The target was the NrtR DNA-binding winged helix domain-containing protein from Micrococcales.

Target sequence: MLSVAHITAPPQERLTDIDHDLIVAEAVAALRREYAEHPDPARLLGESFTVLDLHRTHVAIDPTTAHKDAFRRAMLQQLVETDQMELGIVGKPAKLFRRA

Starting binder sequence: MISKFFSKDEKSLEQKIIKAAYKKFAKALGGDIDEKTIKKAKKGLKGFEKELEKNFKEIAKKE

This is the structural model for those sequences.
Amino acid sequence: MLSVAHITAPPQERLTDIDHDLIVAEAVAALRREYAEHPDPARLLGESFTVLDLHRTHVAIDPTTAHKDAFRRAMLQQLVETDQMELGIVGKPAKLFRRA
Amino acid sequence: MISKFFSKDEKSLEQKIIKAAYKKFAKALGGDIDEKTIKKAKKGLKGFEKELEKNFKEIAKKE
């Protein structure tokens, strides 16, 4: 087996461009990992939100997000119901939640 | 689809999502990024931006 320590030691402009592509991919993956585990961890929806808006936000970031019922079950232990409802649409109001 | 205007808030949410990705990018580089690096990050994140637009369209179709 040949011993391979380094092809090049110093950084190069071409290597820097490759690092940016990898870092972009890691950034997106890190964001998606957080959204797989926690409800709106970047707080894009503010302090309170409906589960519908939460789910839409998660799906937009990560299309592999579970469907509404499974998503609700997975996240509900990290959510606290508020005493408030979201109004301003026709039909029934939706319960507002906050992160536990 | 008549009254559901998720798309009215899409651009604001899309930009917030892109900003969250920028924060992850900056953290991976070890902190704050100067303006030139931010421009490169914006260029590299254009693929993700296009993916987000597709995802929002798919969400709207299912509603």
């Amino acid at each position: 087996m040949l011993s391979v320590a380094h092809i090049t030691a110093p950084p190069q402009e071409r290597l820097t461009d490759i690092d940016h592509d990898l870092i972009v991919a890691e950034a997106v993956a890190a964001l998606r990992r957080e959204y797989a585990e926690h409800p709106d961890p970047a707080r894009l929806l503010g302090e309170s939100f409906t589960v519908l808006d939460l789910h839409r936000t998660h799906v937009a970031i990560d299309p592999t997000t579970a469907h509404k019922d499974a998503f609700r079950r997975a996240m509900l232990q990290q959510l606290v119901e508020t005493d408030q409802m979201e109004l301003g649409i026709v039909g029934k109001p939706a319960k507002l939640f906050r992160r536990a | 689809m008549i009254s559901k205007f998720f798309s009215k808030d899409e651009k604001s949410l899309e930009q917030k999502i892109i900003k969250a990705a920028y924060k992850k990018f900056a953290k991976a580089l070890g902190g704050d990024i100067d303006e030139k690096t931010i421009k490169k990050a914006k260029k590299g994140l254009k693929g993700f931006e296009k993916e987000l637009e597709k995802n929002f369209k798919e969400i709207a179709k299912k509603e």

Every structure and binding outcome here was computed by a prediction model, and none was measured at the bench.

## Variant 1: N55I

We began with N55I, and predicted affinity was far lower than for the starting design. Asn55, on the binder's second helix, had rested against the target's Ala60 and made a hydrogen bond to its backbone. Isoleucine is similar in size, but its side chain cannot form hydrogen bonds, and the model could no longer place the binder reliably. That polar link to the backbone may have helped hold the helix in position. The starting design remained the current lead.

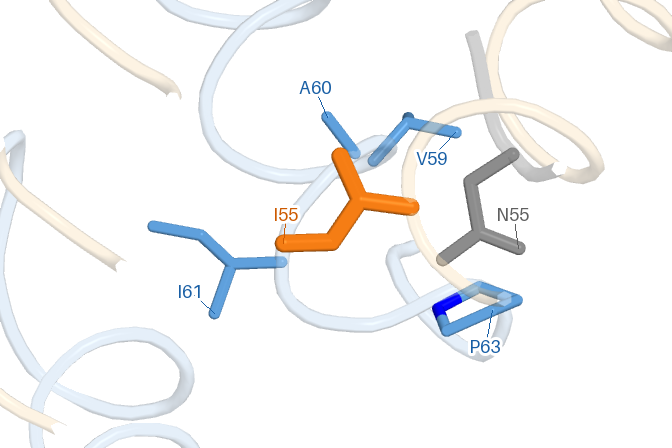
N55I overlaid on the earlier design's pose near target Val59, Ala60, Ile61 and Pro63, with the old side chain gray, the new one orange and the target's residues blue. Here and below, any dashes link polar atoms that lie close in one sampled model; the description keeps to bonds found in a majority of the models.

## Variant 2: A28V/F48L

A28V/F48L came out far behind in the prediction. Ala28, on the binder's first helix, had only grazed the target's Ile23, while Phe48, on the second, had packed against the target's Val28. The variant had no trustworthy pose in which to inspect the replacements. Leucine might have left a gap where the ring had been, or the branched valine might have sat poorly in a helix. From this pair alone, we could not tell.

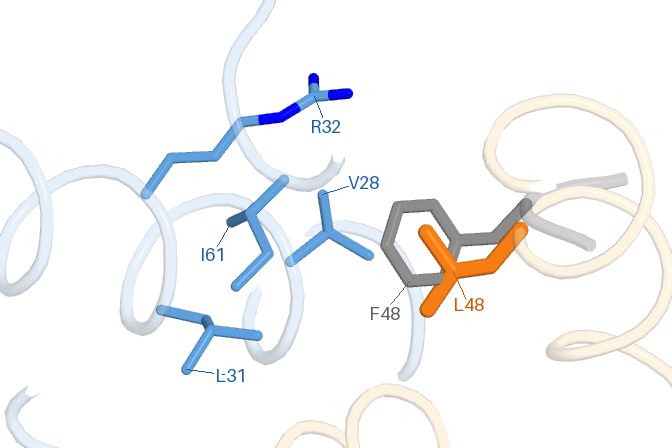
The F48L edit, with target Val28, Leu31, Arg32 and Ile61.

## Variant 3: F48M

On its own, F48M was predicted to impair binding severely. Methionine is hydrophobic and flexible, but it lacks the broad, rigid face that Phe48 had presented to the target's Val28, and the binder's placement again became uncertain. This spot seemed to need the shape of the ring as well as its greasiness. That also made F48L a plausible culprit in the previous variant.

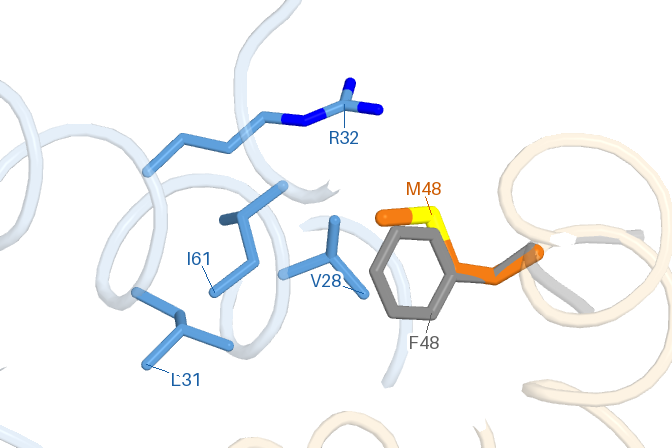
The F48M edit, with target Val28, Leu31, Arg32 and Ile61.

## Variant 4: K16R/I17V

With K16R/I17V, predicted affinity fell far below that of the current lead. Both edits lay on the binder's first helix, where Lys16 had brushed the target's Leu44 and Ile17 had nestled against its Leu44 and Ile61. No dependable complex emerged. Arginine kept the positive charge, and valine was just one carbon short of isoleucine. Even that small a gap could matter in a snug hydrophobic contact, although the two edits could not be judged separately.

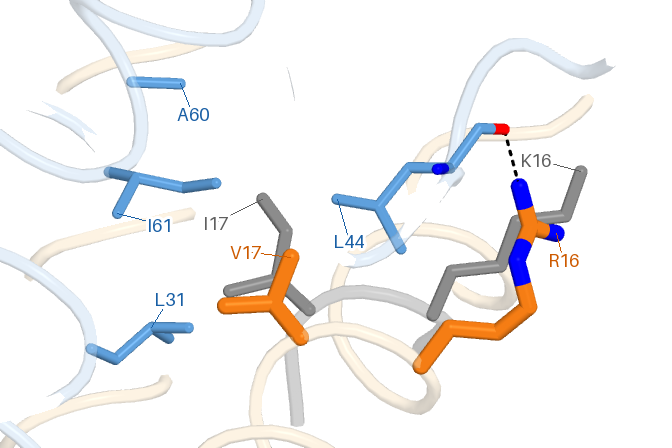
The K16R/I17V edits, with target Leu31, Leu44, Ala60 and Ile61.

## Variant 5: I17Q

I17Q also finished far behind in the prediction. It put a polar amide where the binder had met the target's Leu44 and Ile61, and the model found no convincing way to dock it. Burying an amide against hydrocarbon usually costs hydrogen bonds to water and returns little. Together with the valine variant, this suggested that position 17 needed both hydrophobic character and enough bulk.

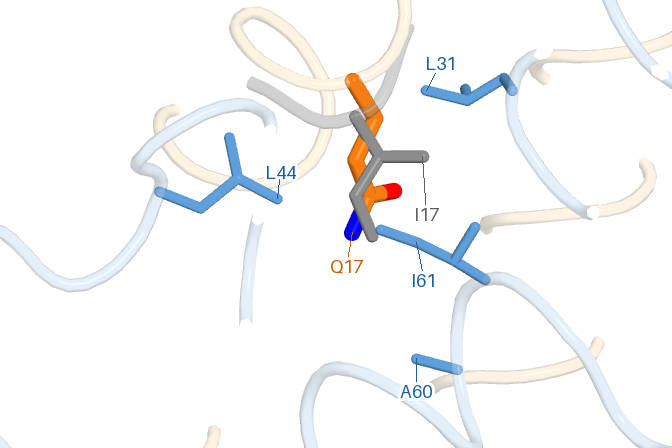
The I17Q edit, with target Leu31, Leu44, Ala60 and Ile61.

## Variant 6: F6L/D9K

F6L/D9K was predicted to improve binding. Phe6, in the loop before the binder's first helix, had leaned on the target's Arg56, whereas Leu6 made no lasting contact. At the start of that helix, Asp9 had lacked a regular partner, but Lys9 formed a salt bridge with the target's Asp53.

Turning a negative charge into a positive one near a target carboxylate was an appealing explanation. Still, the edits arrived together, so neither could take sole credit. Both were carried forward in what became the current lead.

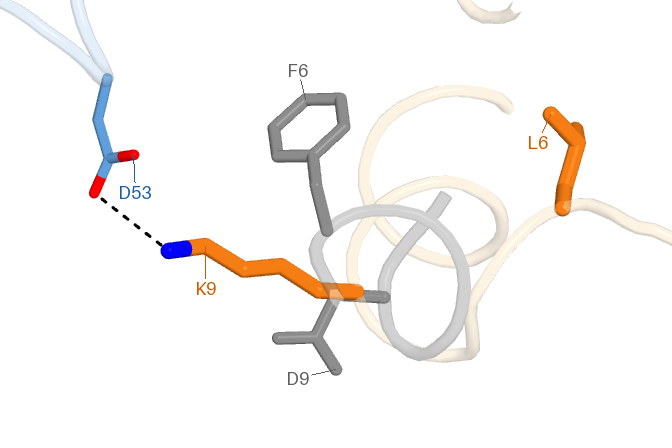
The F6L/D9K edits and target Asp53, with the old binder overlaid on the new pose.

## Variant 7: F25Y/E51Y

Predicted affinity was much lower for F25Y/E51Y. On the binder's first helix, Phe25 had packed against the target's Ile23 and Val24. Tyr25 kept those partners and also lay against the target's His20, forming a hydrogen bond with it. On the second helix, Glu51 had made a salt bridge with the target's Arg32. Tyr51 instead hydrogen-bonded to the backbone of target Val59 and touched Ala60 and Pro63.

Elsewhere, binder Leu52 gained contact with target Ala60, while binder Ile59 lost it, and binder Phe48 parted from target Leu31. Notice that new hydrogen bonds did not guarantee a better prediction. The missing salt bridge and disturbed packing may have outweighed them, though neither edit was tested alone.

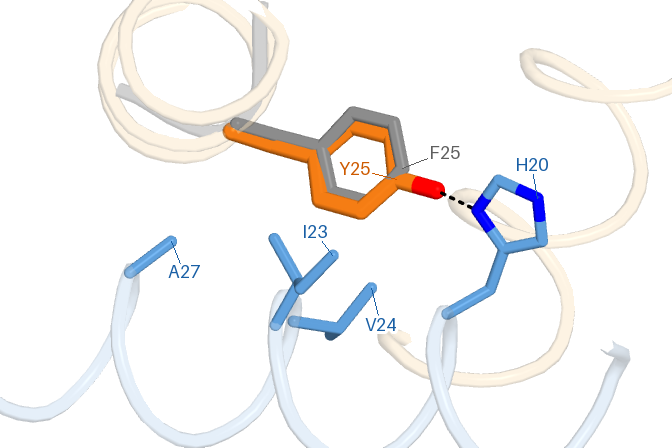
The F25Y edit, with target His20, Ile23, Val24 and Ala27.

## Variant 8: F56L

F56L came out behind the current lead in the prediction. Like the phenylalanine before it, Leu56 on the binder's second helix packed against the target's Ala60. The differences lay around it: binder Leu52 now met Ala60 too, binder Phe48 lost the target's Leu31, and binder Lys9 sat near the like-charged Arg56 of the target. The smaller side chain may have let the helix settle differently, at the expense of packing farther along.

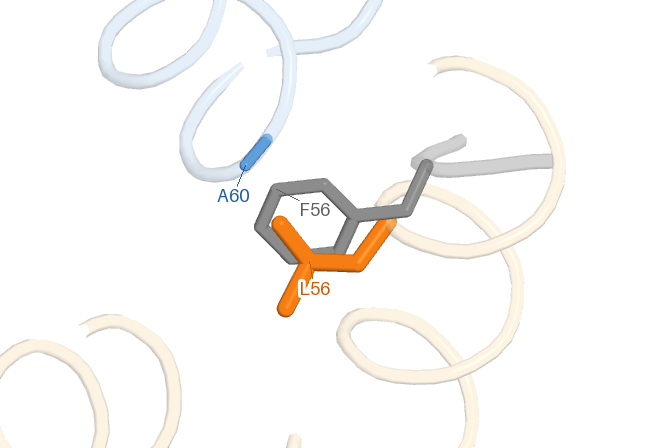
The F56L edit, with target Ala60.

## Variant 9: L13F

L13F was predicted to weaken binding sharply. Leu13, on the binder's first helix, had fitted against the target's Leu44 and Thr57. With phenylalanine there, the model could not settle on a bound arrangement. The position was still hydrophobic, so the likely trouble was a ring too large or too rigid for the space.

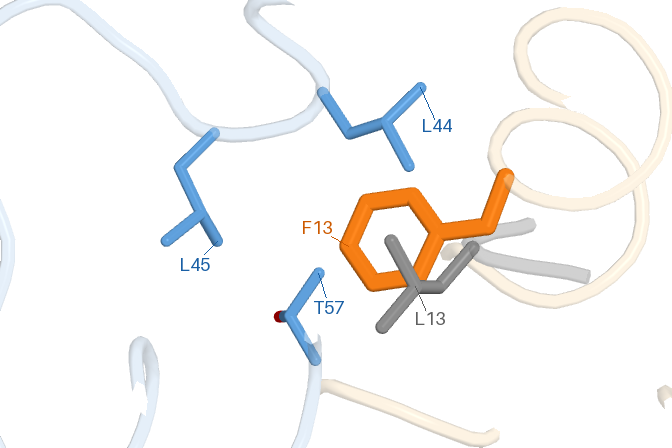
The L13F edit, with target Leu44, Leu45 and Thr57.

## Variant 10: A28L

For A28L, predicted affinity was higher. The binder's Ala28 had scarcely reached the target's Ile23, but Leu28 packed against Ile23, Glu26 and Ala27 along a target helix. Here there was apparently room to fill, and leucine supplied hydrophobic surface while suiting the binder's own helix.

The earlier valine at this position had been shorter and had come paired with an edit to Phe48, so it had been no clean test of added bulk. A28L joined F6L/D9K in the current lead.

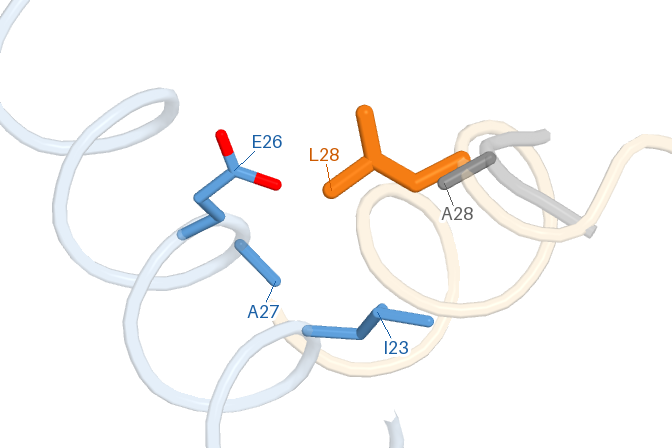
The A28L edit, with target Ile23, Glu26 and Ala27.

## Variant 11: L52P

L52P put the design far behind in the prediction. The binder's Leu52 had made only glancing contact with the target's Ala60 and Ile61, yet the proline variant had no reliable pose. Proline lacks the backbone hydrogen that a helix needs and tends to kink it. In the middle of the second helix, it probably disturbed the support for binder Phe48, Asn55 and Phe56.

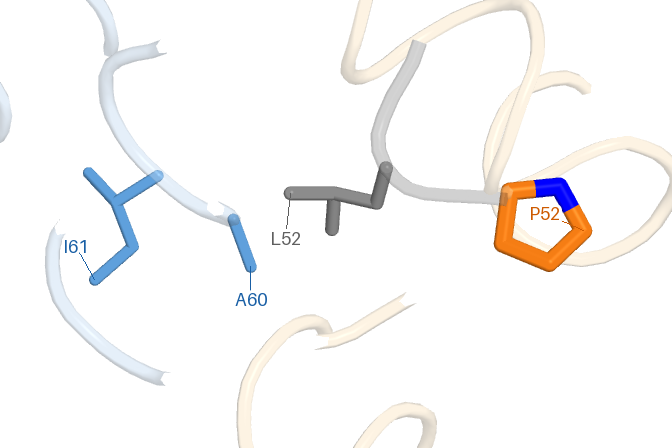
L52P overlaid on the earlier design's pose, with target Ala60 and Ile61.

## Variant 12: F56L

F56L returned, now in a binder carrying Leu28, and predicted affinity was again lower. Leucine preserved the contact with the target's Ala60. As before, binder Leu52 picked up Ala60 while binder Phe48 lost the target's Leu31. The repeat supported the idea that the Phe56 ring helped maintain packing beyond its immediate partner.

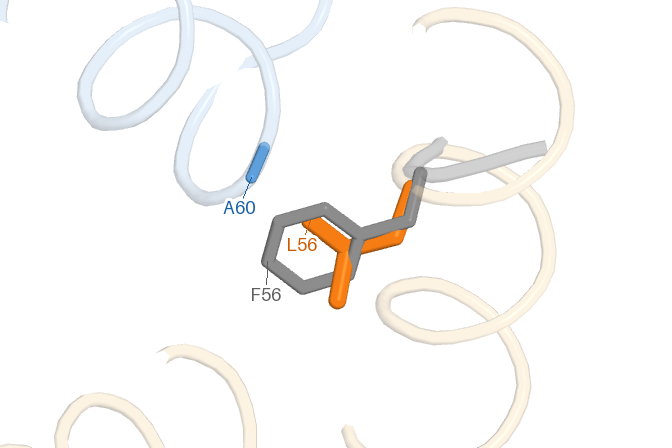
The F56L edit beside target Ala60.

## Variant 13: E10D/A41F

E10D/A41F left predicted binding essentially unchanged. Glu10, on the binder's first helix, had had no consistent partner, while Asp10 made a salt bridge with the target's Arg56. On the second helix, Phe41 only skimmed the target's Val24, just as Ala41 had. Binder Phe48 also lost contact with target Leu31. Gains and losses may have cancelled, or the new bridge may have been worth little. Neither edit was kept.

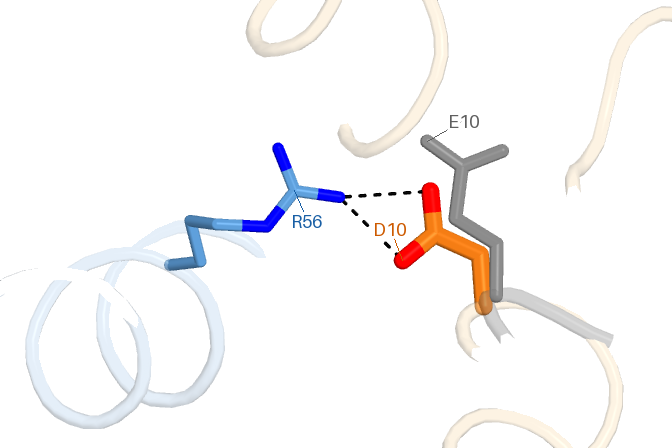
The E10D edit, with target Arg56.

## Variant 14: T37D

T37D came out ahead in the prediction. Thr37, on the binder's second helix, had hydrogen-bonded to the target's His20, and Asp37 did the same, so the contacts alone did not explain the gain. A carboxylate can be a stronger hydrogen-bond acceptor than a hydroxyl, and aspartate often stabilizes the beginning of a helix, but both reasons remained conjecture. The current lead now carried F6L/D9K/A28L/T37D.

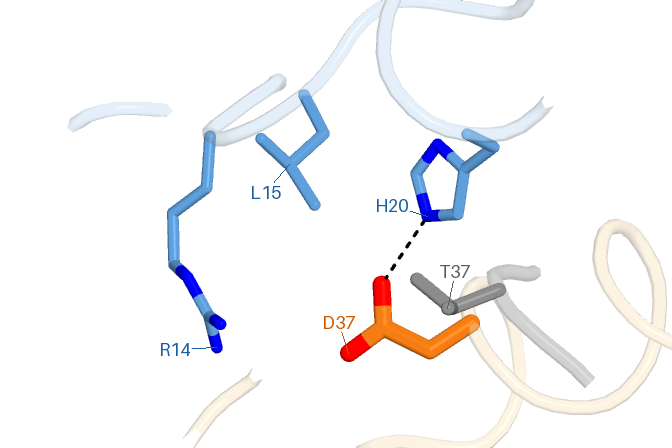
The T37D edit, with target Arg14, Leu15 and His20.

## Variant 15: E10D/A41F

Tried on this updated binder, E10D/A41F again came out about level in the prediction. Asp10 formed the salt bridge to target Arg56 that Glu10 had lacked, and Phe41 engaged target Val24 no more than alanine had. This time binder Lys24 gained packing against the target's Ala30, Leu31 and Glu34, while binder Leu45 lost Val24. The pair seemed to reshuffle contacts without net benefit, and the current lead stood.

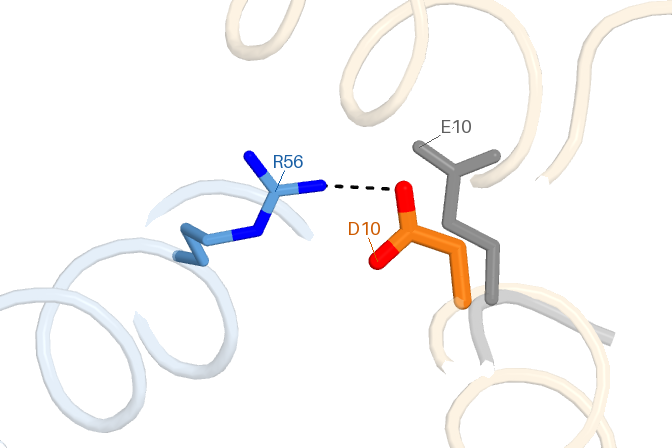
The E10D edit beside target Arg56.

## Variant 16: F56V

F56V was predicted to impair binding. Where the binder's Phe56 had packed against the target's Ala60, valine made only marginal contact. Binder Lys16 gained packing on target Leu44, but binder Leu13 lost it, and the salt bridge from binder Lys40 to target Asp17 disappeared. As with leucine, shrinking this side chain appeared to unsettle other parts of the interface. Phe56 stayed.

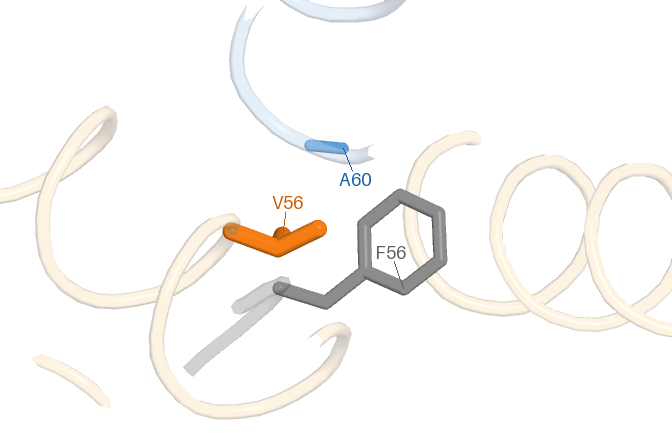
The F56V edit, with target Ala60.

## The resulting design

The best design overall was the F6L/D9K/A28L/T37D variant. It came out far ahead of the starting design in the prediction, with a confidently modelled interface.

Final binder sequence: MISKFLSKKEKSLEQKIIKAAYKKFAKLLGGDIDEKDIKKAKKGLKGFEKELEKNFKEIAKKE

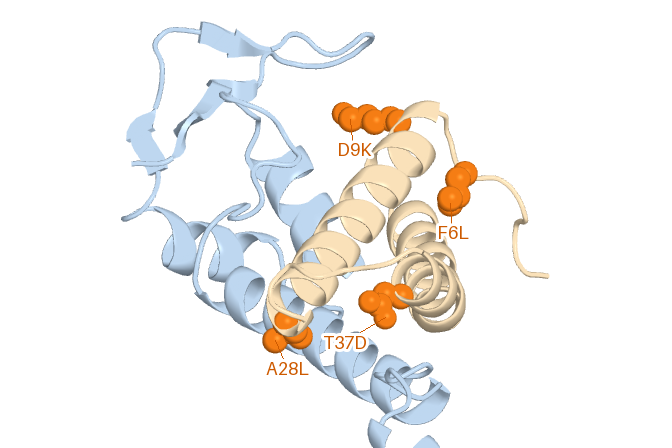
The whole final complex, with the target pale blue, the binder pale orange and the side chains that differ from the start shown as orange spheres.

## What the target wanted

The predictions favored two helices presenting closely fitted hydrophobic side chains. On the binder's first helix, that meant Leu13 and Ile17 against the target's Leu44, Thr57 and Ile61, with Phe25, Leu28 and Leu29 gathered around its Ile23. On the second, it meant aromatic rings at position 48, against target Val28 and Leu31, and at position 56, against target Ala60. Binder Ala20, Leu45 and Ile59 added packing but were never varied.

Among polar residues, the predictions favored Asn55 for its hydrogen bond to the backbone of target Ala60, and Asp37 facing target His20. The best design also paired binder Lys9, Lys24, Lys40, Glu51 and Glu63 with target Asp53, Glu34, Asp17, Arg32 and Arg56, respectively, though none of these bridges was tested in isolation.

The predictions argued against smaller, non-aromatic residues at binder positions 48 and 56, phenylalanine at 13, a polar side chain at 17, isoleucine at 55 and proline within the second helix. They gave no reliable reward for simply adding hydrogen bonds or salt bridges. Extra bulk was favored at position 28, where a small side chain had fallen short of the target and a longer one could reach it.